# Designing a minibinder for an HxlR family regulator

The binder covers a surface of helices, strands and loops on an HxlR family transcriptional regulator from Alphaproteobacteria. Arginines and a lysine lie there among prolines, threonines and aromatic rings.

Target sequence: MPDLSDQPCLIARSLALVGDAWSMLILRDAHAGLTRFDEFRKSLGIAPTILTRRLSALTDEGLLEKRRYSERPPRDEYVLTEAGRDFLPVLFSIGAWGRKHRNKNGVTRFFDAETGTEIDPVTIDRTTGAPIGTRPIRIAAPE

Starting 64-residue minibinder: SPLGEEGVVARLPDEENDYNVYAYRDDDGEIFFFFALVDDPDDLNPLDDDDPVIAPVREILAAQ

Predicted starting complex, target first:
């Protein structure tokens, strides 16, 4: 795999960290409130050795941070950082695309916990309010 | 299951807590060490890399 972290494309740089399925699913589960190693392991069915490597990478890159919750023996939780919490809309955008193009059977649904309204995500340009994909896009080289 | 379904389980003494140590080998042959308290078997955790129980567990694995 080429070293995506050096690319001028931000999508490519992001995929260097989150571009494998386990890392993405760990972030999904962390947003769902899971923090402990064995919670992730059971939820994902992931081999413990792979999970160790992925949690370490997400921690080293600043999306999770370890928080010691027991000293004897030492046990840690993995808690979302600000950068990790900012990933939630990305997860929802992937889910929205999948609901439209990959929804063949019953799927998980997400609701606003206070209003009870089902969440229907859309990505918009903050400046214009227009949904991304409805206005022409020009790509510019880095300055 | 430990080590691709066939890992080693060891129970090692601790003054404050009894726990079981588990060893898992990945596809490249590298071994990772974990533990779970006897009283909390549903909370598997990685051992710190410098944990002193690792050497005895490695000896157990070498005997297999």
């Amino acid at each position: 795999m080429p070293d995506l972290s050096d690319q001028p494309c931000l999508i490519a740089r992001s995929l260097a960290l989150v571009g494998d399925a386990w890392s993405m699913l760990i972030l999904r589960d962390a947003h769902a409130g899971l923090t402990r190693f064995d919670e992730f392991r059971k939820s994902l069915g992931i081999a413990p050795t792979i999970l160790t490597r992925r949690l370490s990478a997400l921690t080293d890159e600043g999306l999770l941070e370890k928080r010691r919750y027991s000293e004897r023996p030492p046990r840690d939780e993995y808690v979302l950082t600000e950068a990790g919490r900012d990933f939630l809309p990305v997860l929802f955008s992937i889910g929205a695309w999948g609901r439209k193009h990959r929804n063949k059977n019953g799927v998980t649904r997400f609701f606003d916990a206070e209003t009870g309204t089902e969440i229907d995500p859309v990505t918009i340009d903050r400046t214009t309010g227009a949904p991304i994909g409805t206005r022409p896009i020009r790509i510019a080289a880095p300055e | 299951s430990p080590l691709g379904e066939e890992g080693v389980v060891a129970r090692l003494p601790d003054e404050e807590n009894d726990y079981n140590v588990y060893a898992y080998r990945d596809d490249d042959g590298e071994i990772f060490f974990f533990f779970a308290l006897v009283d909390d078997p549903d909370d598997l955790n990685p051992l710190d890399d410098d944990d002193p129980v690792i050497a005895p567990v490695r000896e157990i694995l070498a005997a297999q």

All structures and outcomes here are computed, and none has been confirmed by experiment. Each variant is built on and compared with the incumbent, the best design so far, and its substitutions carry forward only if it wins. Substitutions are always in the binder, and target residues are marked as such.

## 1. E15G, E16D, Y24Q, D40E

If we introduce these substitutions, should we expect the binder to improve? Yes, improvement is expected, and this variant becomes the incumbent.

On strand 2, Y24 rests against target P48, whereas Q24 only grazes target P48 and T49. In the loops, E40 keeps the salt bridge to target R75, D16 loses the one to target R72, and position 15 remains free. Binder F34 gains packing against target T49, and binder N45 a hydrogen bond to target Y69. These gains may outweigh the losses, though no single substitution can be credited.

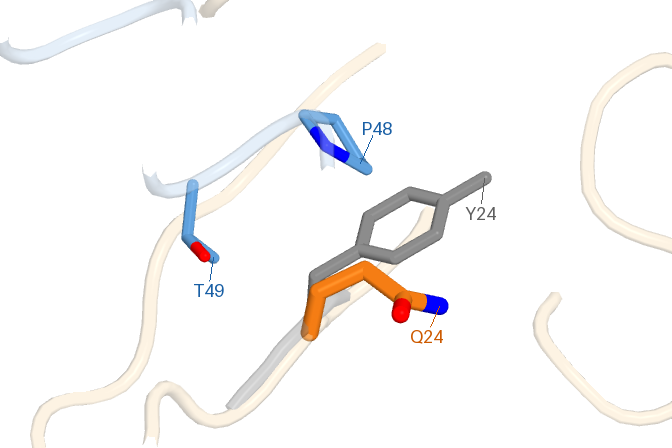
Y24Q is shown beside target P48 and T49, with the old side chain gray, the new one orange and target residues blue. In every panel, a dashed line is a polar contact in that particular model; the text goes by what most predictions agree on, which may be fewer bonds.

## 2. E30M, F35M, E40M, D43S

Is binding lower or higher after these substitutions? It is predicted to be lower.

Loop residue D43 pairs with target R36 and R75 and hydrogen-bonds to target Y69; serine does none of this. Methionines at 30 and 40 give up salt bridges to target R53 and R75, while M35 keeps only target P73. The binder shifts, plausibly because neutral side chains cannot anchor it to the arginines.

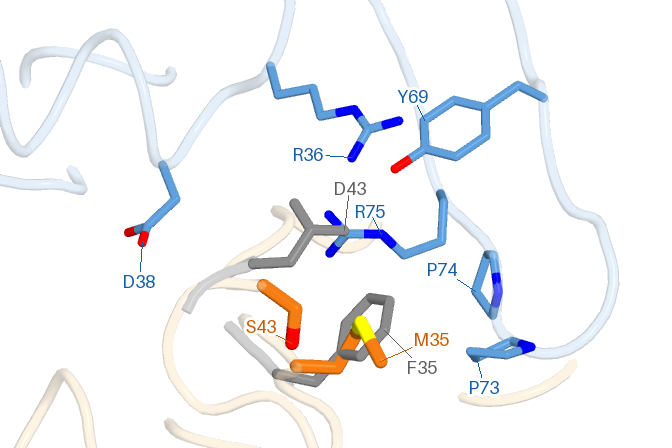
F35M and D43S are shown with target R36, Y69, P73 and R75.

## 3. L44P, D48T

Would this pair tighten or loosen the grip on the target? It is predicted to loosen it greatly.

Loop residue L44 lies against target D38 and R41, but proline reaches only the former, and neighboring binder D43 loses target R36. Proline's rigid backbone may distort the loop. T48 removes a like charge near target D76, without rescuing the variant.

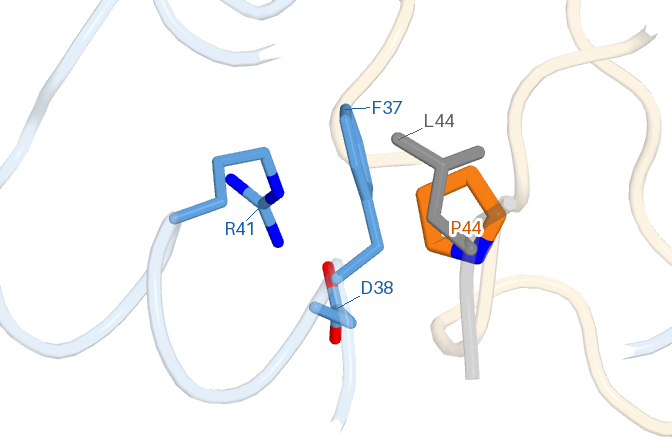
L44P is shown with target F37, D38 and R41.

## 4. L3V, L37E, D43A, D48F

Does this set leave binding unchanged? No, predicted binding goes down.

On strand 3, E37 trades packing for a salt bridge to target R75, but binder E40 loses its own. A43 abandons target R36, Y69 and R75. F48 only brushes the surface, and V3 has no lasting contact. The new charge pair seems poor compensation for the old network.

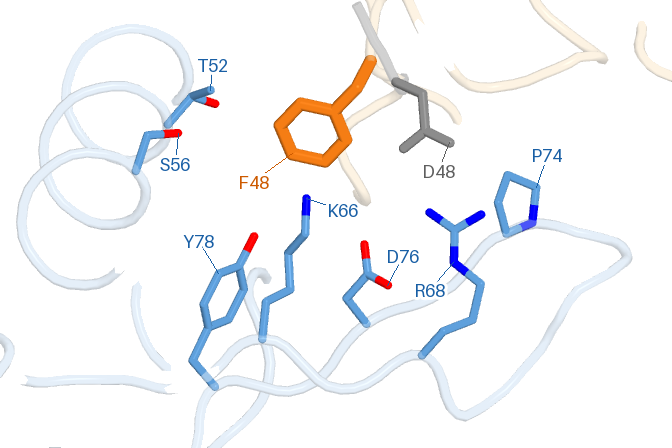
D48F is shown with target T52, K66, D76 and Y78.

## 5. G7Q, R25E

Do these substitutions reduce binding? No, they are predicted to increase it, and both join the incumbent.

Loop position 7 makes no lasting contact, and strand position 25 skims target T49 before and after. Elsewhere, binder D14 gains a salt bridge to target R72. A more negative binder may suit this basic surface, although the substituted residues' own contacts do not explain the gain.

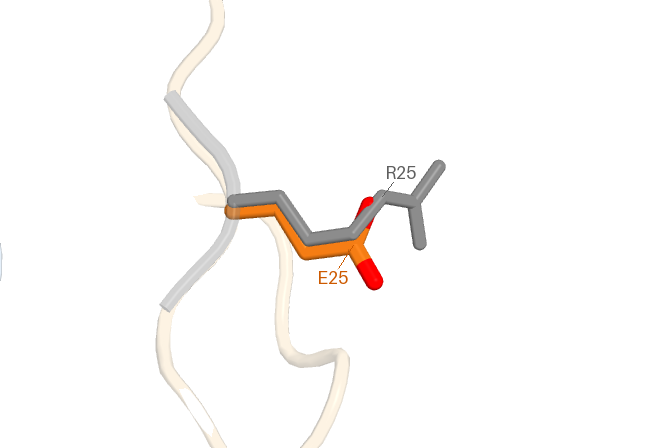
R25E is shown with no target residue near enough to draw.

## 6. L12A, D51L

Should we expect improvement from this pair? No, expect a decline.

Neither position 12 on strand 1 nor loop position 51 holds the target before or after, so the contacts offer no explanation. Shrinking a strand leucine and making a loop more hydrophobic might unsettle the binder's own fold.

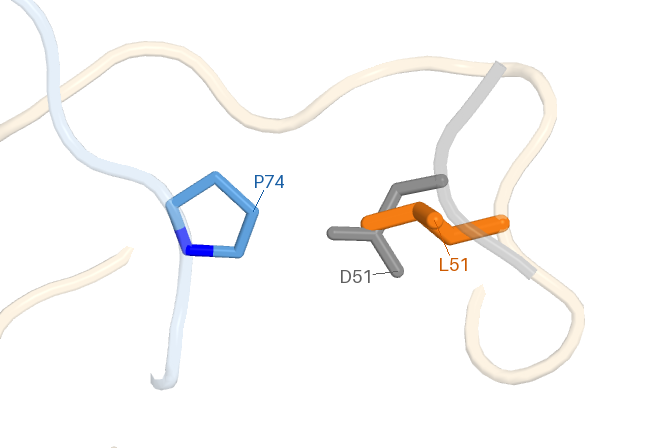
D51L is shown with target P74.

## 7. D14Q, G15D, F34K, L44R

Is binding lower or higher with these changes? It is computed to be much lower.

F34 on strand 3 covers target F37, P48 and T49. Lysine forfeits that packing and brings positive charge near target R41, a partner that R44 also loses. D15 takes over the bridge to target R72 from position 14, so the likelier trouble is replacing hydrophobic side chains with cations.

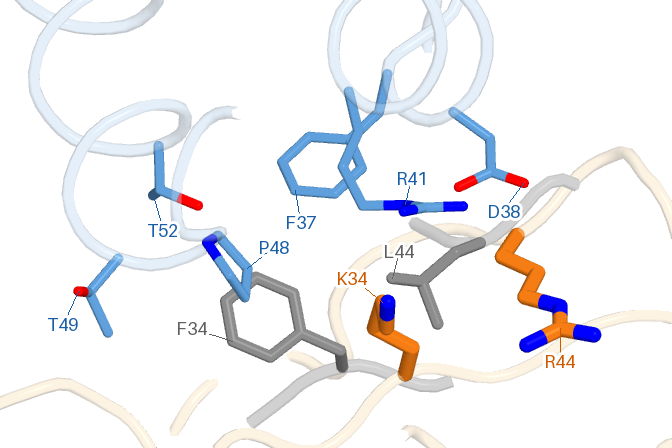
F34K and L44R are shown with target F37, D38, R41 and P48.

## 8. F32D, F35H, L37D, L44E

Would these substitutions tighten or loosen the grip? The prediction is a far looser grip.

In the incumbent, F32 lies across target T49, T52 and R53, F35 and L37 meet target P73, and L44 meets target D38 and R41. The variant cannot be placed reliably, so its contacts are unknown. Making all these side chains polar probably removes too much hydrophobic surface.

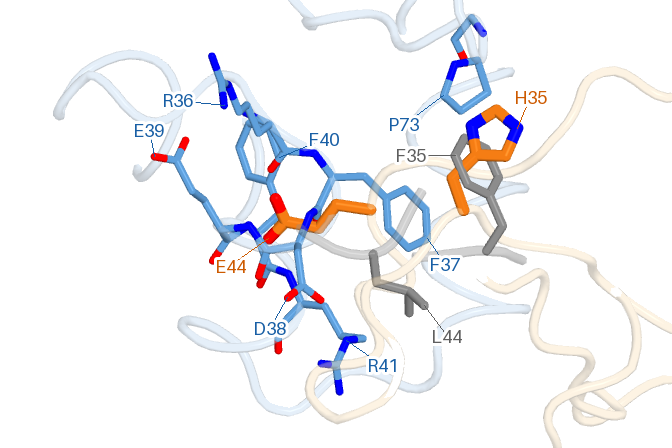
L44E and F35H are laid onto the incumbent's pose near target D38, R41, P73 and P74.

## 9. D14M, F32M, F34V, L37N

Is binding unchanged by this set? No, modelled binding falls sharply.

On strand 3, small V34 scarcely reaches target P48, M32 loses target R53, and N37 leaves target P73. M14 exchanges its salt bridge to target R72 for packing against target P73. Smaller or more flexible side chains appear unable to replace the broad aromatic faces.

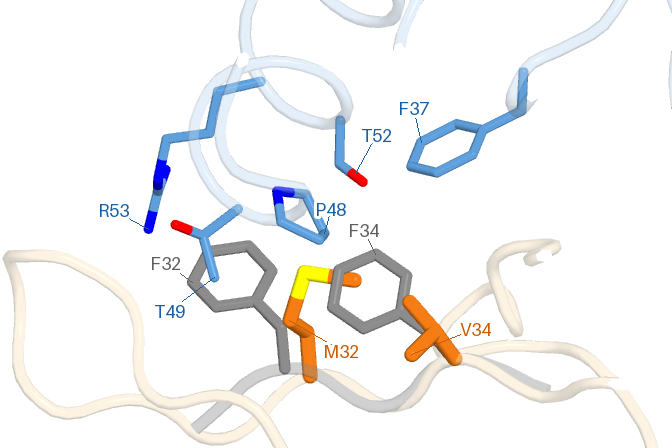
F32M and F34V are shown with target F37, P48, T49, T52 and R53.

## 10. Y19V, F34L, P46W, D51V

If we make these changes, should the binder improve? No, expect a steep decline.

The incumbent sets Y19 against target P73, and F34 and P46 against target F37, while D51 is free. No reliable arrangement emerges for the variant. Shrinking the aromatics may leave gaps, and tryptophan may crowd the space proline fills.

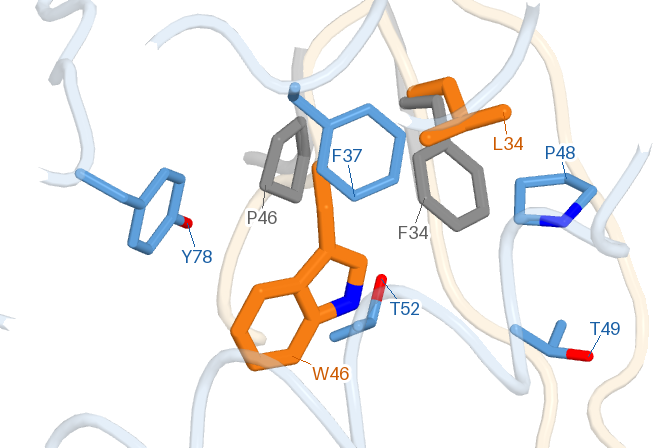
P46W and F34L are laid onto the incumbent's pose near target F37, P48 and Y78.

## 11. E30K, L37M, E40D, L44A

Does binding end up lower or higher? The prediction is much lower.

A44 loses leucine's packing and its backbone hydrogen bond to target D38. K30 reverses the charge that pairs with target R53, while M37 still meets target P73. D40 loses target R75, although aspartate reaches it in the starting design, so length alone cannot explain that loss.

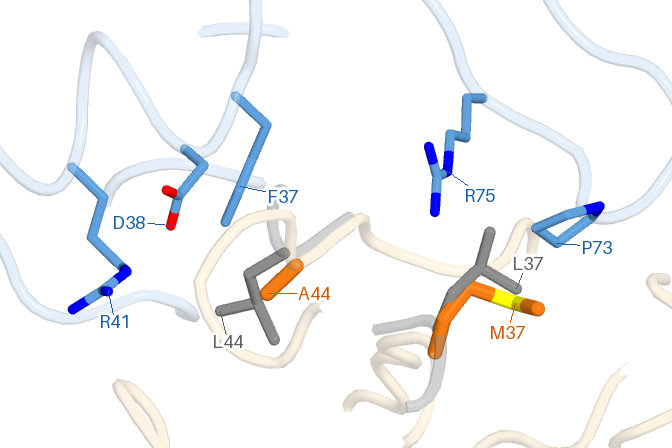
L44A and L37M are shown with target D38, R41, P73 and R75.

## 12. I54V, E59A

Would this pair tighten or loosen the hold? It is expected to loosen it.

Both positions lie in the binder's helix, without lasting target contacts in either design. Binder D48 even gains a salt bridge to target K66, so the interface leaves this decline unexplained.

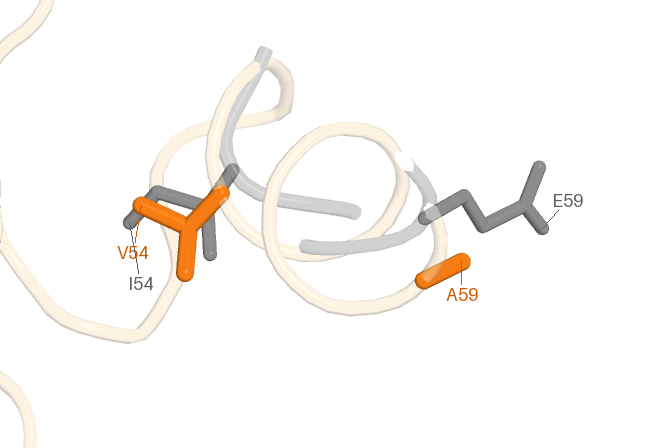
I54V and E59A are shown with no target residue near enough to draw.

## 13. D26F, N45L, P46W, D48Y

Do these substitutions leave binding as it is? No, predicted binding drops greatly.

They remove side chains that link binder D26 to target R53, binder N45 to target Y69, and binder D48 to target R68. P46, which meets target F37, becomes much bulkier. The variant's placement is uncertain, but trading polar partners for bulk plausibly spoils the fit.

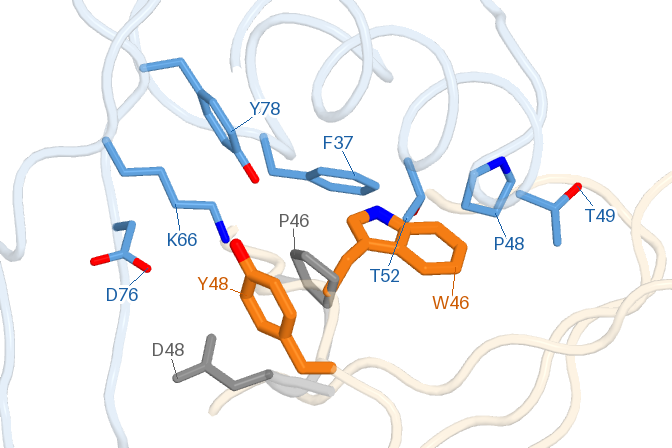
D48Y and P46W are laid onto the incumbent's pose near target F37, K66, D76 and Y78.

## 14. A10I, E30V, F32H, F34Y

Does this set reduce binding? Yes, it is predicted to.

Y34 keeps target F37 and P48 and adds hydrogen bonds to target T52 and the target P48 backbone. However, H32 retains only target T49, and V30 loses the bridge to target R53. Position 10 stays off the interface. The losses on strand 3 may outweigh whatever the hydroxyl offers.

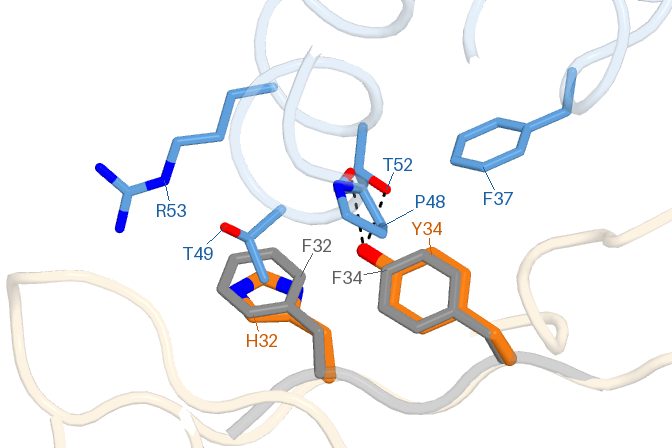
F34Y and F32H are shown with target F37, P48, T49, T52 and R53.

## 15. S1D, L3T

Should we expect these substitutions to improve the binder? No, a decline is expected.

At the binder's N-terminus, position 1 remains free and position 3 still brushes target R41 and P48. Binder N45 loses its hydrogen bond to target Y69, but the local contacts do not say why. Added negative charge is evidently no guarantee.

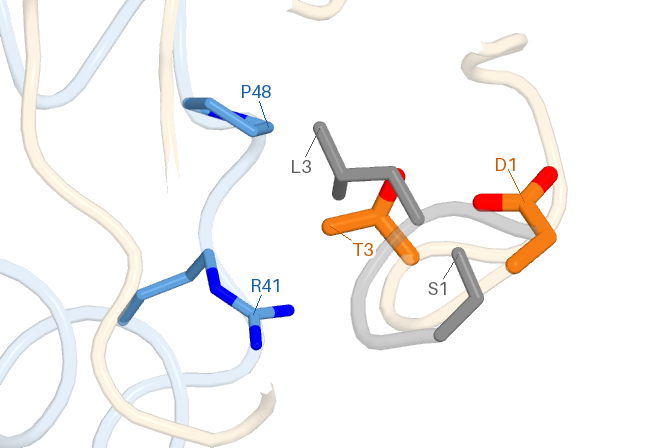
L3T and S1D are shown with target R41 and P48.

## 16. D26P, F32Y, E40A, L44Y

Is binding lower or higher in this variant? It is modelled as far lower.

Y32 preserves the ring's packing and hydrogen-bonds to target R53, but binder positions 26 and 30 lose their salt bridges to that arginine. A40 releases target R75, and Y44 loses target D38. Proline may also disturb strand 2, since it lacks a backbone amide hydrogen.

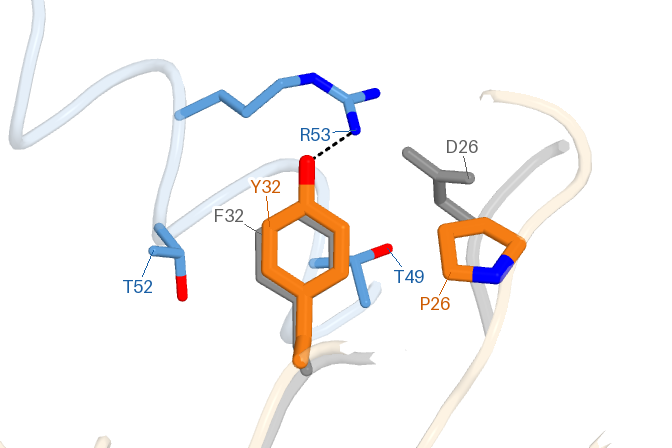
F32Y and D26P are shown with target T49, T52 and R53.

## 17. D14E, L44K

Would these changes tighten or loosen the grip? They are predicted to loosen it.

E14 preserves the bridge to target R72. K44 still holds target D38, but puts positive charge beside target R41, where leucine packs. Binder D26 and E30 also lose their bridges to target R53. Repulsion from the lysine seems likelier to be responsible than the conservative acid swap.

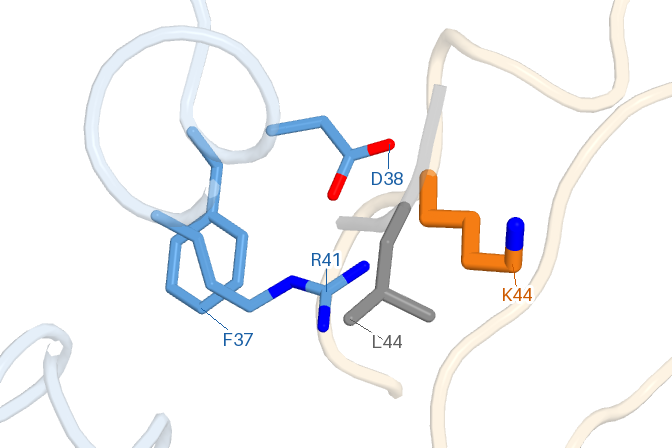
L44K is shown with target F37, D38 and R41.

## 18. D26I, F34I, F35Y, D43L

Does this set leave binding unchanged? No, computed binding falls a long way.

I26 and L43 cannot pair with the target's arginines as the aspartates do, and I34 keeps only target F37. Y35 adds a hydrogen bond to the target P74 backbone but leaves target R75. Hydrophobicity alone appears to replace neither charge nor ring shape.

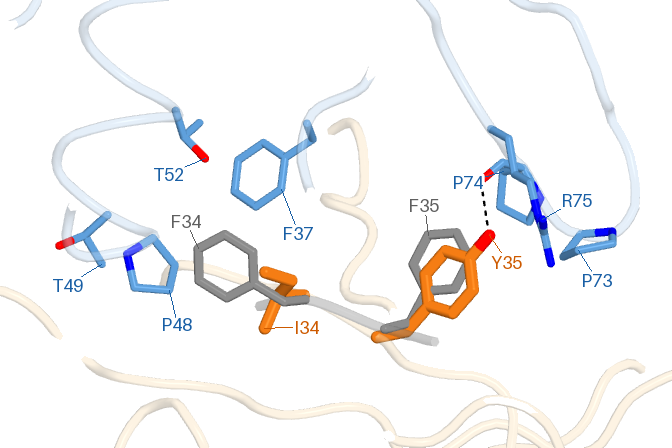
F35Y and F34I are shown with target F37, P48, P73, P74 and R75.

## 19. Y19W, F35W, E40Y, L44N

Do these substitutions reduce binding? Yes, the predicted reduction is large.

Both strand tryptophans extend their packing to target P74, and W35 hydrogen-bonds to its backbone. Yet Y40 loses target R75, N44 makes only glancing contacts, and binder D43 loses target R36 and nears the like charge of target D38. Extra aromatic contact apparently cannot offset a disrupted loop.

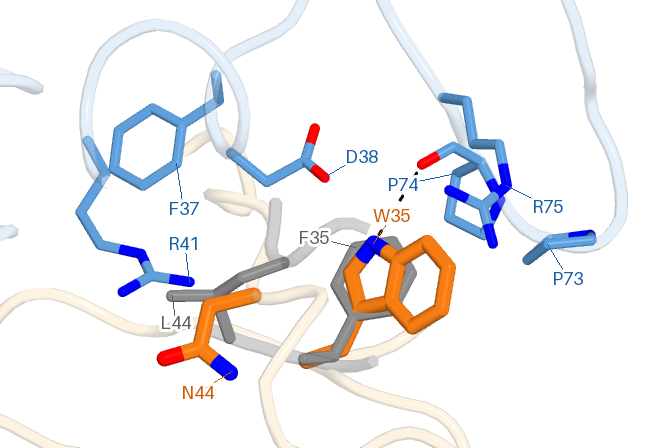
F35W and L44N are shown with target D38, R41, P73, P74 and R75.

## What this target wants from a binder

The best design is variant 5, carrying G7Q, E15G, E16D, Y24Q, R25E and D40E. It is predicted to bind far better than the start, with a confidently modelled interface.

Final sequence: SPLGEEQVVARLPDGDNDYNVYAQEDDDGEIFFFFALVDEPDDLNPLDDDDPVIAPVREILAAQ

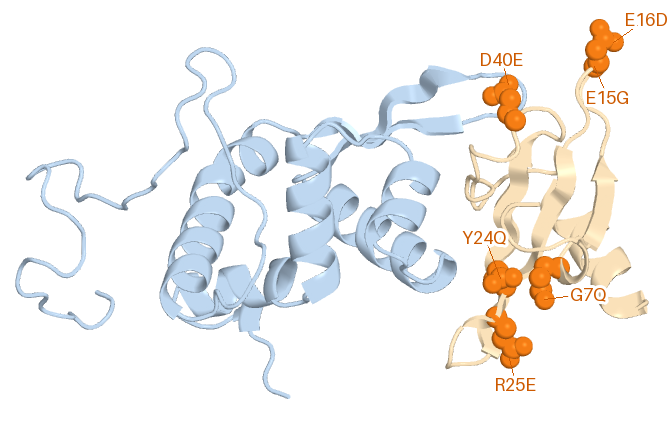
The final complex shows the target in pale blue, the binder in pale orange and side chains that differ from the start as orange spheres.

Because substitutions always come in groups here, preferences at single positions are inferences. The predictions favor a hydrophobic strand 3: F32 against target T49, T52 and R53, F34 against target F37, P48 and T49, and F35 and L37 joining binder Y19 at target P73. In the following loop, they favor L44 against target D38 and R41, and compact P46 against target F37.

Around this core, they favor acids facing basic residues: binder D14 at target R72, D26 and E30 at target R53, E40 at target R75, and D43 at target R36 and R75. Binder D43 and N45 also supply hydrogen bonds to target Y69.

They disfavor shrinking the rings at binder positions 32 and 34, placing cations near target R41 or R53, replacing binder L44, putting tryptophan at 46, and trading paired acids for hydrophobic bulk.